The target is a ricin B lectin domain-containing protein from Pasteurellaceae.

Target sequence: MIAYRCHGKANQRFEFVNSQIKVNGQCLDVGGERQNDGAKVITYRCHGGENQQWFRDGQQIRSSMSGKCLDIGKQGNKLAIYQCDGSRGQQFFY

Starting antibody Fv, numbered sequentially along each chain: VH: EVKLEESGGGLVQPGGSMKLSCAASGFTISDHNMNWVRQSPEKGLEWVAEIASKANDSAIYYAESVKERFTILRDDSKSSVYLQMNSLRAEDTGIYYCSRPPIRSRSNPDLNFEVWGAGTTVTVSS VL: DIQMTQSPTSLSASVGETVTITCRTSENADYKLTWYQQKQGKSPQVLVYNADRLADGVPSRFSGSGSGTQYSLKINSLQPEDFGTYYCQHDGATTSTFGGGTKLEIK

The two are predicted to dock like this:
């Protein structure tokens, strides 16, 4: 298991397991399998679908479904996907 | 062929117990989340319980209406999911379906469909 | 648990007509809304998932739409095989909820 924390003012424990990111036993999920910039990322019951699959690309975490980056900052303190731009809200470390 | 077959239904008195079985064939049951869903004329379809795949730690979820009275179980060696129902009430009467939700992924398109059994009838009556 | 209000509860229509069934949720469903068709004596089958994605093998006369707390299933040019009962379902974080159903009957 690998623990990830959001870069910035808020730290959150993430567990990267089998291409899933788990938070309190639930999975990070791109709601409704949306692929647009600003699509919400929520915590959800794990099911193994592509909208719950992520991969690391350096300090970025990217959706396996769309290739977009997990982002915190562009929608305040809410997680979303956006085109990868290297901003601090898209950098995660462990 | 992927199939689900429910069994174990019948007539039971209020306060009684009953165990339903769901036999799976054509796939490895522990690779999937598995559900029980019931149906009555009064309420229509009602989700009852889920047991998650082994990869998702076999996590278990219940509808509030059945919590602490029903227990979902999976036996991988028998390729089966069970629903142990205790303290049965009249409102638990219905057809009980076992279902396998899809895993929607480009890499495994054969899993992009939901599977349901034909159901087994439970009647809770004096 | 999220509350689901499906309307109408029943509907009579003729072959060739277009009908719309609506599902309202008590809180944002985040597009996690599935439409099922159930024929008399059969188990449910998925028509639309993720609010607007047509399941494989489902005719294109079916379509789903909506966001937030309101979702719809539209059936264009009804065929004889389309009569039956329709359900919406929301898959939440830890629970799942079905709407009350809509019985679609031939007029």
């Amino acid at each position: 298991m690998i623990a990830y924390r959001c870069h910035g003012k808020a730290n959150q424990r993430f567990e990267f397991v089998n291409s899933q990111i788990k938070v309190n036993g639930q999975c990070l999920d791109v709601g409704g399998e949306r692929q647009n910039d600003g699509a919400k990322v929520i915590t959800y019951r794990c099911h193994g679908g592509e909208n719950q699959q992520w991969f690391r690309d350096g300090q970025q975490i990217r959706s396996s479904m769309s290739g977009k980056c997990l982002d915190i900052g562009k929608q305040g303190n809410k997680l979303a996907i956006y085109q990868c731009d290297g901003s601090r809200g898209q950098q995660f470390f462990y | 062929e992927v199939k689900l077959e429910e069994s174990g239904g019948g007539l039971v008195q209020p306060g009684g117990s009953m165990k339903l079985s769901c036999a799976a064939s054509g796939f490895t049951i522990s690779d999937h989340n598995m559900n029980w869903v019931r149906q009555s004329p009064e309420k229509g379809l009602e989700w009852v319980a889920e047991i998650a795949s082994k990869a998702n730690d076999s996590a278990i979820y219940y509808a509030e209406s059945v919590k602490e009275r029903f227990t979902i179980l999976r036996d991988d060696s028998k390729s089966s999911v069970y629903l142990q129902m205790n303290s049965l009430r009249a409102e638990d009467t219905g057809i009980y379906y076992c279902s396998r939700p899809p895993i929607r992924s480009r890499s495994n398109p054969d899993l992009n469909f939901e599977v349901w059994g034909a159901g087994t009838t439970v009647t809770v009556s004096s | 648990d999220i509350q689901m209000t499906q309307s109408p509860t029943s509907l009579s229509a003729s072959v060739g007509e277009t009908v719309t069934i609506t599902c309202r949720t008590s809180e944002n469903a985040d597009y996690k809304l599935t439409w099922y068709q159930q024929k008399q004596g059969k188990s449910p089958q998925v028509l639309v998932y993720n609010a607007d994605r047509l399941a494989d093998g489902v005719p294109s006369r079916f379509s789903g739409s909506g966001s937030g707390t309101q979702y719809s299933l539209k059936i264009n040019s009804l065929q004889p095989e389309d009569f039956g009962t329709y359900y919406c379902q929301h898959d939440g974080a830890t629970t799942s909820t079905f709407g009350g159903g809509t019985k679609l009957e031939i007029k």

All structures and outcomes here are predicted rather than measured, and real binding may differ.

What does heavy S107->D do, at a CDR-H3 position with no lasting contact with the target? It brings a predicted loss, so the starting design remains the reference. The variant cannot be placed reliably on the target, and the contacts do not explain why.

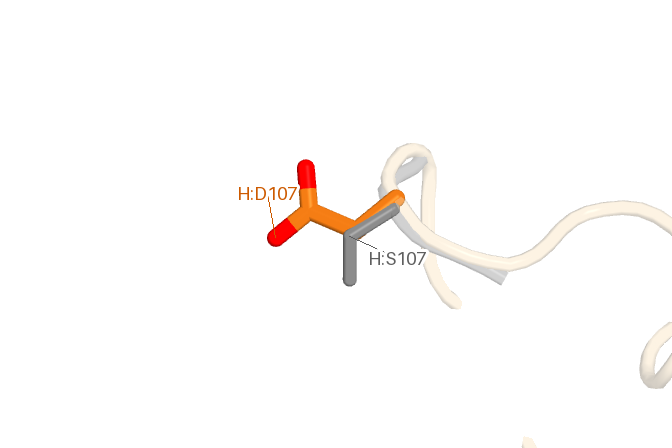
Heavy S107->D, with the old side chain gray and the new one orange; target residues, blue in other close-ups, are too distant to appear. The close-ups each come from a single predicted structure, whose polar contacts are dashed; the text follows the consensus of the predictions, so the two can differ.

What about heavy S105->R in the same loop, where serine only grazes target E50? This is a predicted gain and becomes the reference. Arginine hydrogen-bonds to the backbone of target G48 and lies against G49 and E50. Its length probably lets it reach a surface that serine cannot.

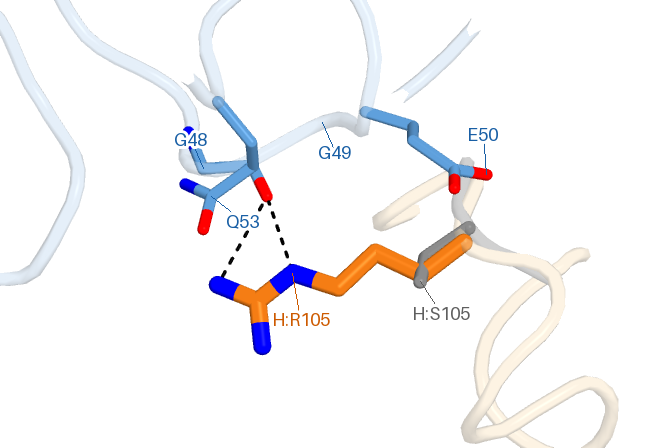
Heavy S105->R beside target G48, G49, E50 and Q53.

How do heavy A55->M, N56->R and R105->T fare together? In CDR-H2, A55 brushes target N18 and K22, and N56 hydrogen-bonds to target Q20 and the C46 backbone, while R105 holds the loop just described. The predicted loss is large, and the reference stays. No reliable binding arrangement emerges; crowding in CDR-H2 and shorter reach in CDR-H3 are both plausible causes.

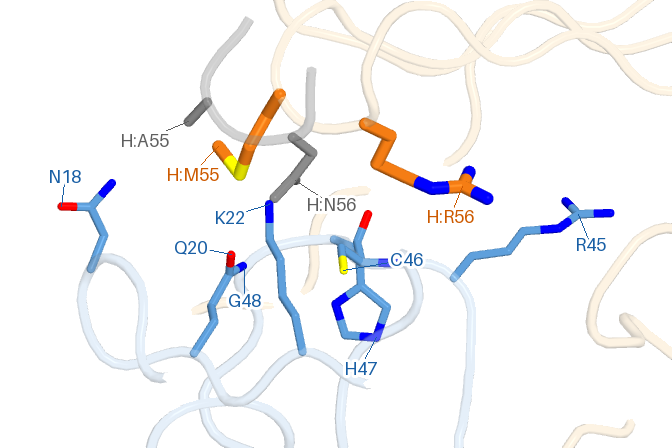
Heavy N56->R and A55->M near target N18, Q20, K22 and C46.

What follows from light D30->N and K32->R in CDR-L1? D30 bonds to the backbone of target G32 and pairs with K40, while K32 forms a salt bridge with target D29 and rests on Y44. A predicted gain carries both mutations forward. Light N30 makes only faint contact, but R32 keeps the lysine's partners and adds target I42. The broader arginine may help, though this step cannot separate the mutations.

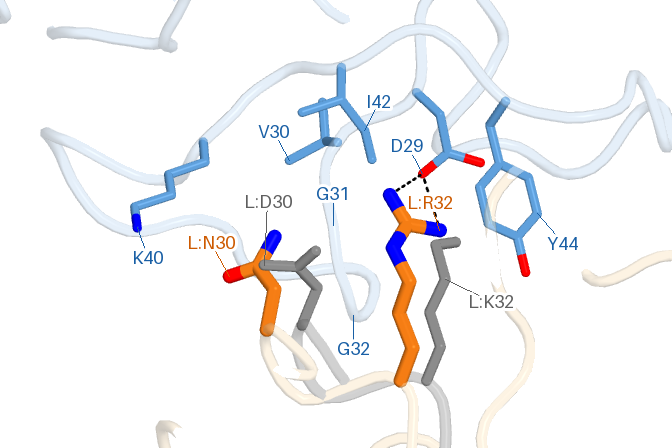
Light K32->R and D30->N with target D29, K40, I42 and Y44.

And light N50->Y in CDR-L2, where asparagine sits against target G32 and E33 and hydrogen-bonds to E33 and R34? The answer is a predicted loss, so asparagine stays. Tyrosine preserves the packing and the bond from its backbone to target R34, but not the bond to E33. Although hydrogen bonds appear elsewhere, the small amide seems better fitted to this acidic neighbor.

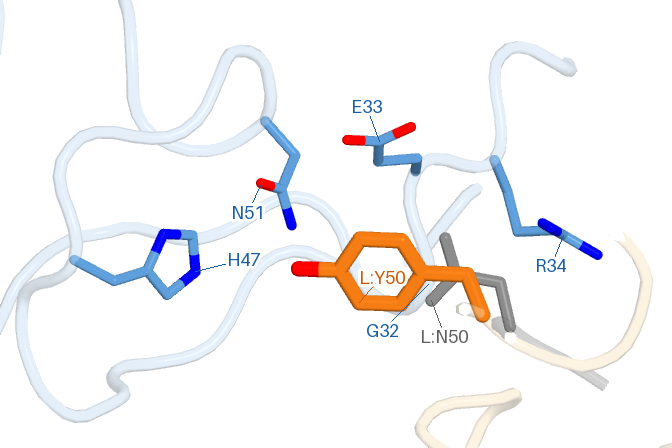
Light N50->Y beside target G32, E33 and R34.

What if heavy N56->F and R105->F come with light R32->I and D91->N? The heavy residues bond to target Q20 and G48 respectively, and the light ones form salt bridges with target D29 and R45. A large predicted loss leaves the reference unchanged. The phenylalanines still lie against the target, and both light residues still meet Y44, but those hydrogen bonds and salt bridges vanish. Packing alone is probably a poor substitute on so polar a surface.

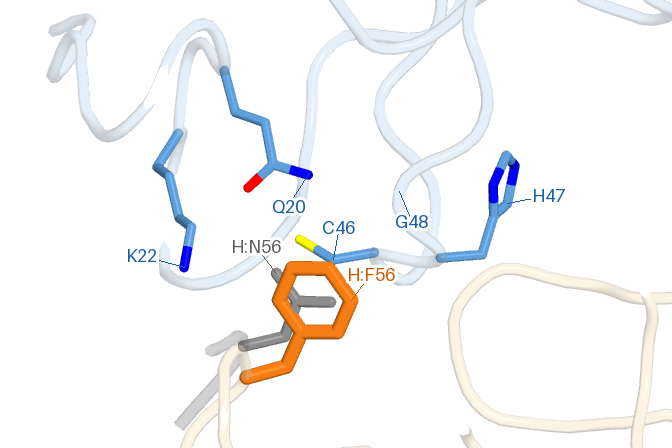
Heavy N56->F near target Q20, C46 and H47.

Where do heavy I29->F and D31->S, with light N30->D and T95->S, lead? Neither heavy residue holds the target, while light N30 skims target G31, G32 and K40, and light T95 skims R45. They give a predicted gain and a new reference. Light D30 now rests against target K40, and the backbone of light S95 bonds to target R45. These contacts may contribute, as may an indirect effect of the heavy mutations, which still lack steady contact.

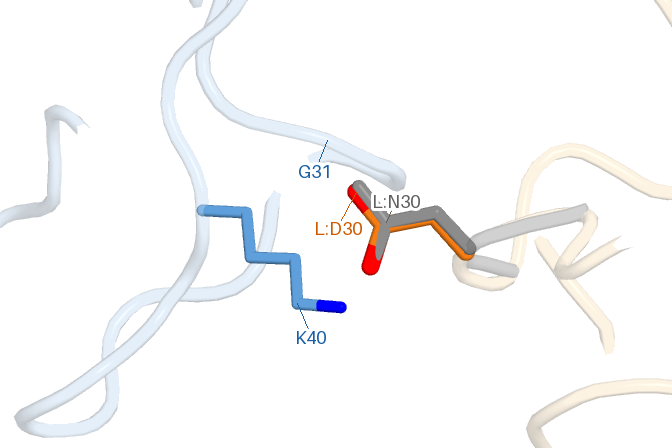
Light N30->D with target G31 and K40.

What happens with heavy E50->T and I103->E plus light R32->Q and S95->R? Heavy E50 and light S95 both engage target R45, heavy I103 covers target G48, and light R32 pairs with target D29. The result is a large predicted loss, and nothing is kept. The variant's placement is uncertain, but removing an acid and adding a base beside target R45 could be unfavorable, as could neutralizing the partner of D29.

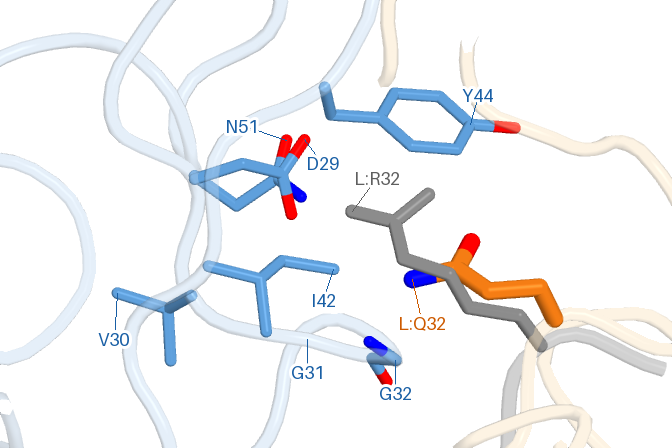
Light R32->Q near target D29, G31, I42 and Y44.

Does light R32->K matter on its own, given that arginine pairs with target D29 and lies against G31 and Y44? It does, with a predicted loss, so arginine is retained. Lysine keeps the salt bridge and Y44 but misses G31, and the backbone of light G92 loses its bond to target Y44. Since the charge is the same, arginine's broad, flat tip probably makes the difference.

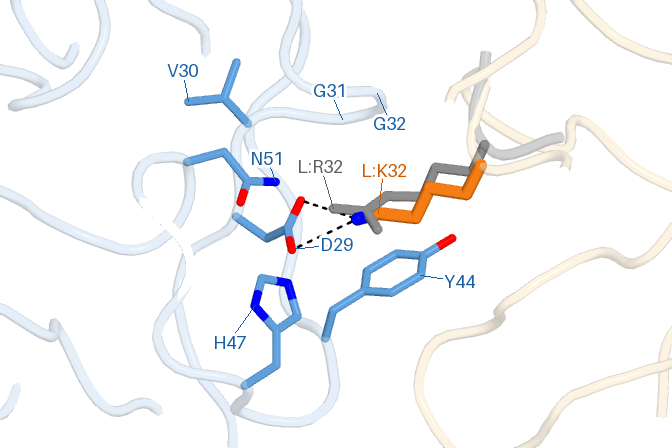
Light R32->K beside target D29, G31 and Y44.

How about heavy A55->G, N56->W and R104->I, with light D30->S? Heavy A55 bonds through its backbone to target K22, heavy N56 engages Q20, C46 and H47, heavy R104 holds target E33 and E50, and light D30 meets K40. This step is dropped after a large predicted loss. With no dependable complex, one can only suspect tryptophan's bulk or the removal of the charge facing target E33.

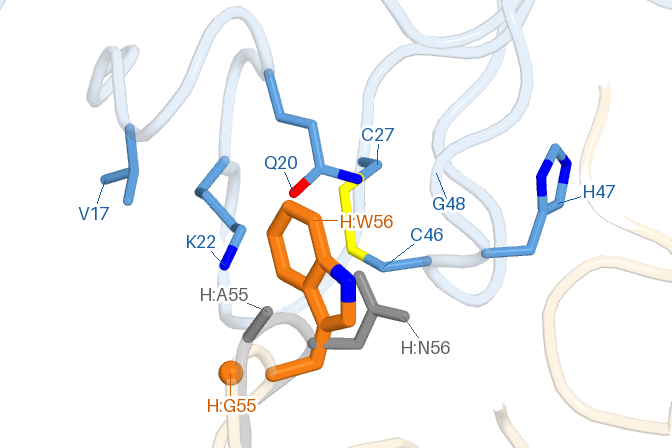
Heavy N56->W and A55->G, overlaid on the earlier design's pose, near target Q20, K22, C46 and H47.

What comes of light N28->D, D30->Y, G92->D and A93->L? The first two sit by target K40; in CDR-L3, the G92 backbone bonds to target Y44 and R45, and the A93 backbone to Q26 and R45. The outcome is a predicted loss, and the reference holds. Light D28 gains a salt bridge to target K40, and light Y30 and L93 touch more surface, but those CDR-L3 backbone bonds disappear. Their loss may outweigh the additions.

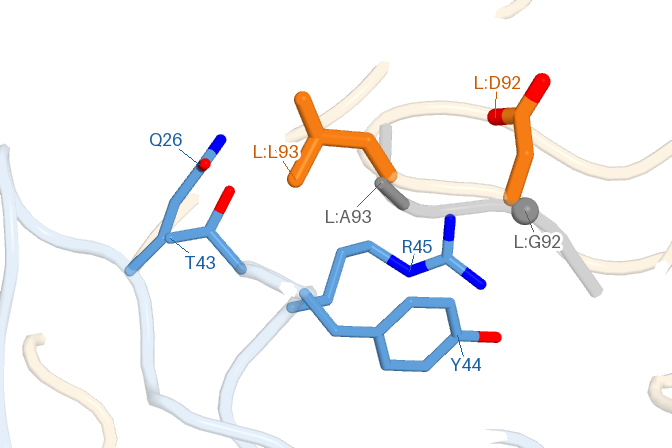
Light A93->L and G92->D with target Q26, T43, Y44 and R45.

What should we expect from heavy N56->D and R105->S with light Y31->F and R32->K? Heavy N56 bonds to target Q20 and C46, heavy R105 follows the G48 loop, light Y31 leans on target R34, and light R32 pairs with D29. The predicted loss is large, so none carries forward. New contacts cannot be read with confidence, but heavy S105 and light K32 have each fared worse than arginine in single comparisons, and probably contribute.

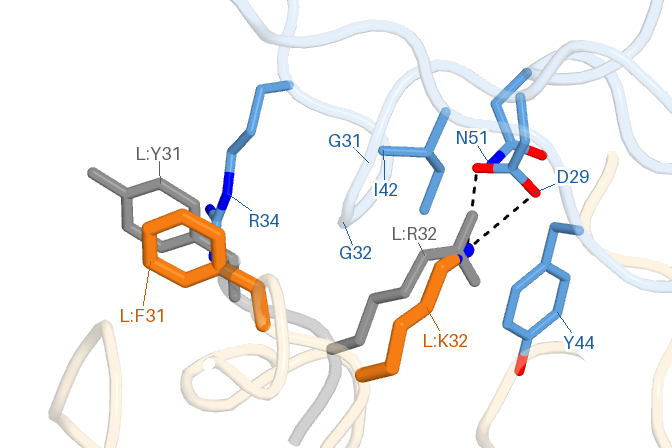
Light R32->K and Y31->F near target D29, R34 and Y44.

What if heavy S107->D returns alongside heavy F113->T and light D91->S? Neither heavy residue has a stable target contact, while light D91 forms a salt bridge with target R45 and bonds through its backbone to Y44. Together they yield a predicted gain and become the reference. Light S91 keeps the backbone bond without the salt bridge, light S96 now bonds to target R45, and heavy R106 settles against target E50. The mutated heavy residues still hold nothing on the target, so the loops may have adjusted. A mutation that is unfavorable alone can thus belong to a favorable combination.

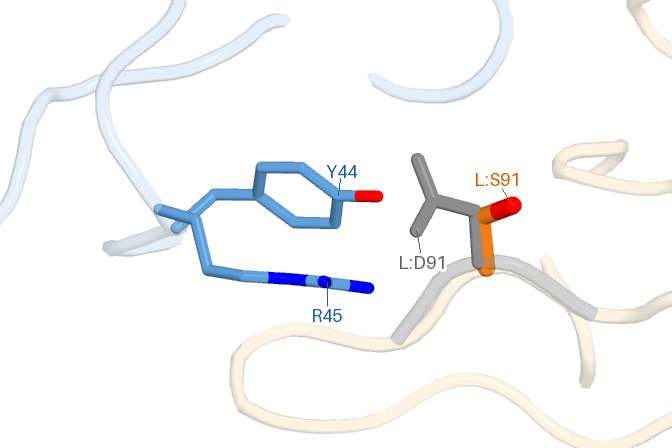
Light D91->S beside target Y44 and R45.

How does light Y31->N fare, where tyrosine leans on target R34? It gives a predicted loss, and tyrosine stays. Asparagine still meets R34, but light D30 leaves target K40, and heavy N56 and R105 lose their bonds to the target backbone. The ring may help set the angle of the whole antibody.

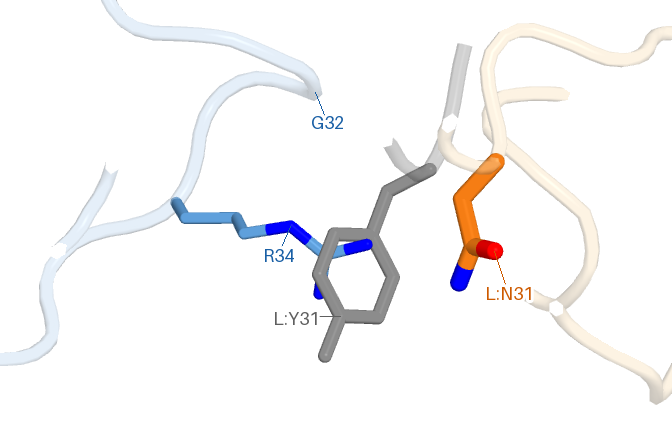
Light Y31->N with target G32 and R34.

And light A93->L by itself, where alanine touches target Y44 and bonds through its backbone to Q26 and R45? A predicted loss keeps alanine in the reference. Leucine retains Q26 and Y44 but loses the bond to the R45 backbone, and contacts slip elsewhere too. The larger side chain probably stops CDR-L3 from lying as close.

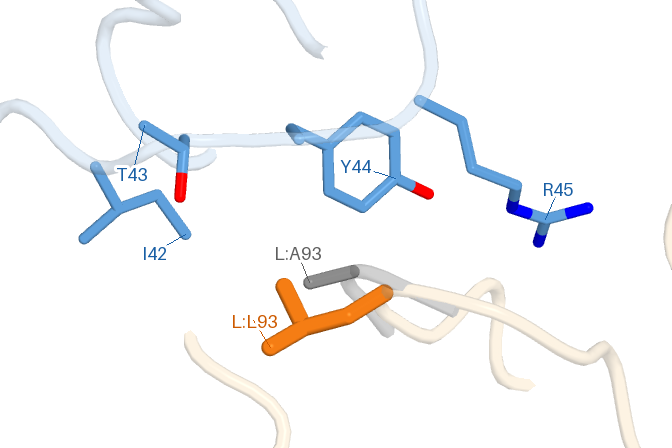
Light A93->L near target I42, T43, Y44 and R45.

The best design, a large predicted gain over the start, carries heavy I29->F, D31->S, S105->R, S107->D and F113->T, with light K32->R, D91->S and T95->S. Its interface is modelled with confidence.

Final sequence: VH: EVKLEESGGGLVQPGGSMKLSCAASGFTFSSHNMNWVRQSPEKGLEWVAEIASKANDSAIYYAESVKERFTILRDDSKSSVYLQMNSLRAEDTGIYYCSRPPIRRRDNPDLNTEVWGAGTTVTVSS VL: DIQMTQSPTSLSASVGETVTITCRTSENADYRLTWYQQKQGKSPQVLVYNADRLADGVPSRFSGSGSGTQYSLKINSLQPEDFGTYYCQHSGATSSTFGGGTKLEIK

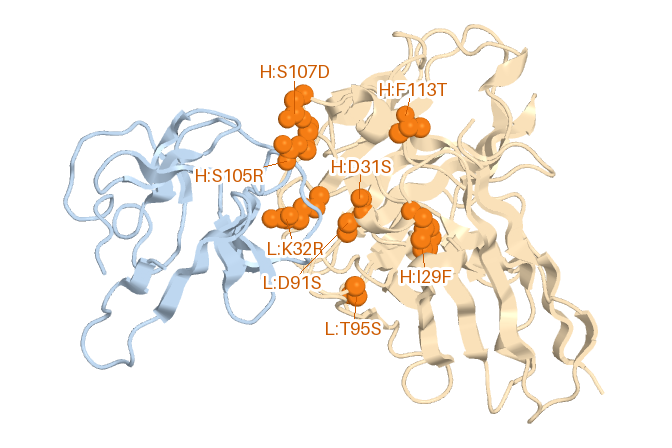
The final complex, with the target pale blue, the binder pale orange and side chains that differ from the start as orange spheres.

So what does this target want? The predictions favor a polar binder that matches its charges and bonds to its exposed backbone. Single mutations support arginine at heavy 105 along target G48 to E50, arginine at light 32 by target D29 and Y44, asparagine at light 50 by target E33, tyrosine at light 31 against target R34, and a small alanine at light 93 beside target Y44 and R45.

Other preferences rest on modelled contacts or grouped mutations and are less certain. Target R45 is held by the acidic heavy E50, the ring of heavy Y61 and hydrogen bonds from small CDR-L3 residues. The amide of heavy N56 suits target C46, basic heavy R104 and R106 meet target E33 and E50, and acidic heavy D57 and light D52 meet target K22 and R34.

The predictions disfavor bulk at heavy 56 or light 93, and the wholesale exchange of polar contacts for hydrophobic ones. They do not reward every salt bridge, however: the one from light D91 can go in a design where target R45 gains another partner.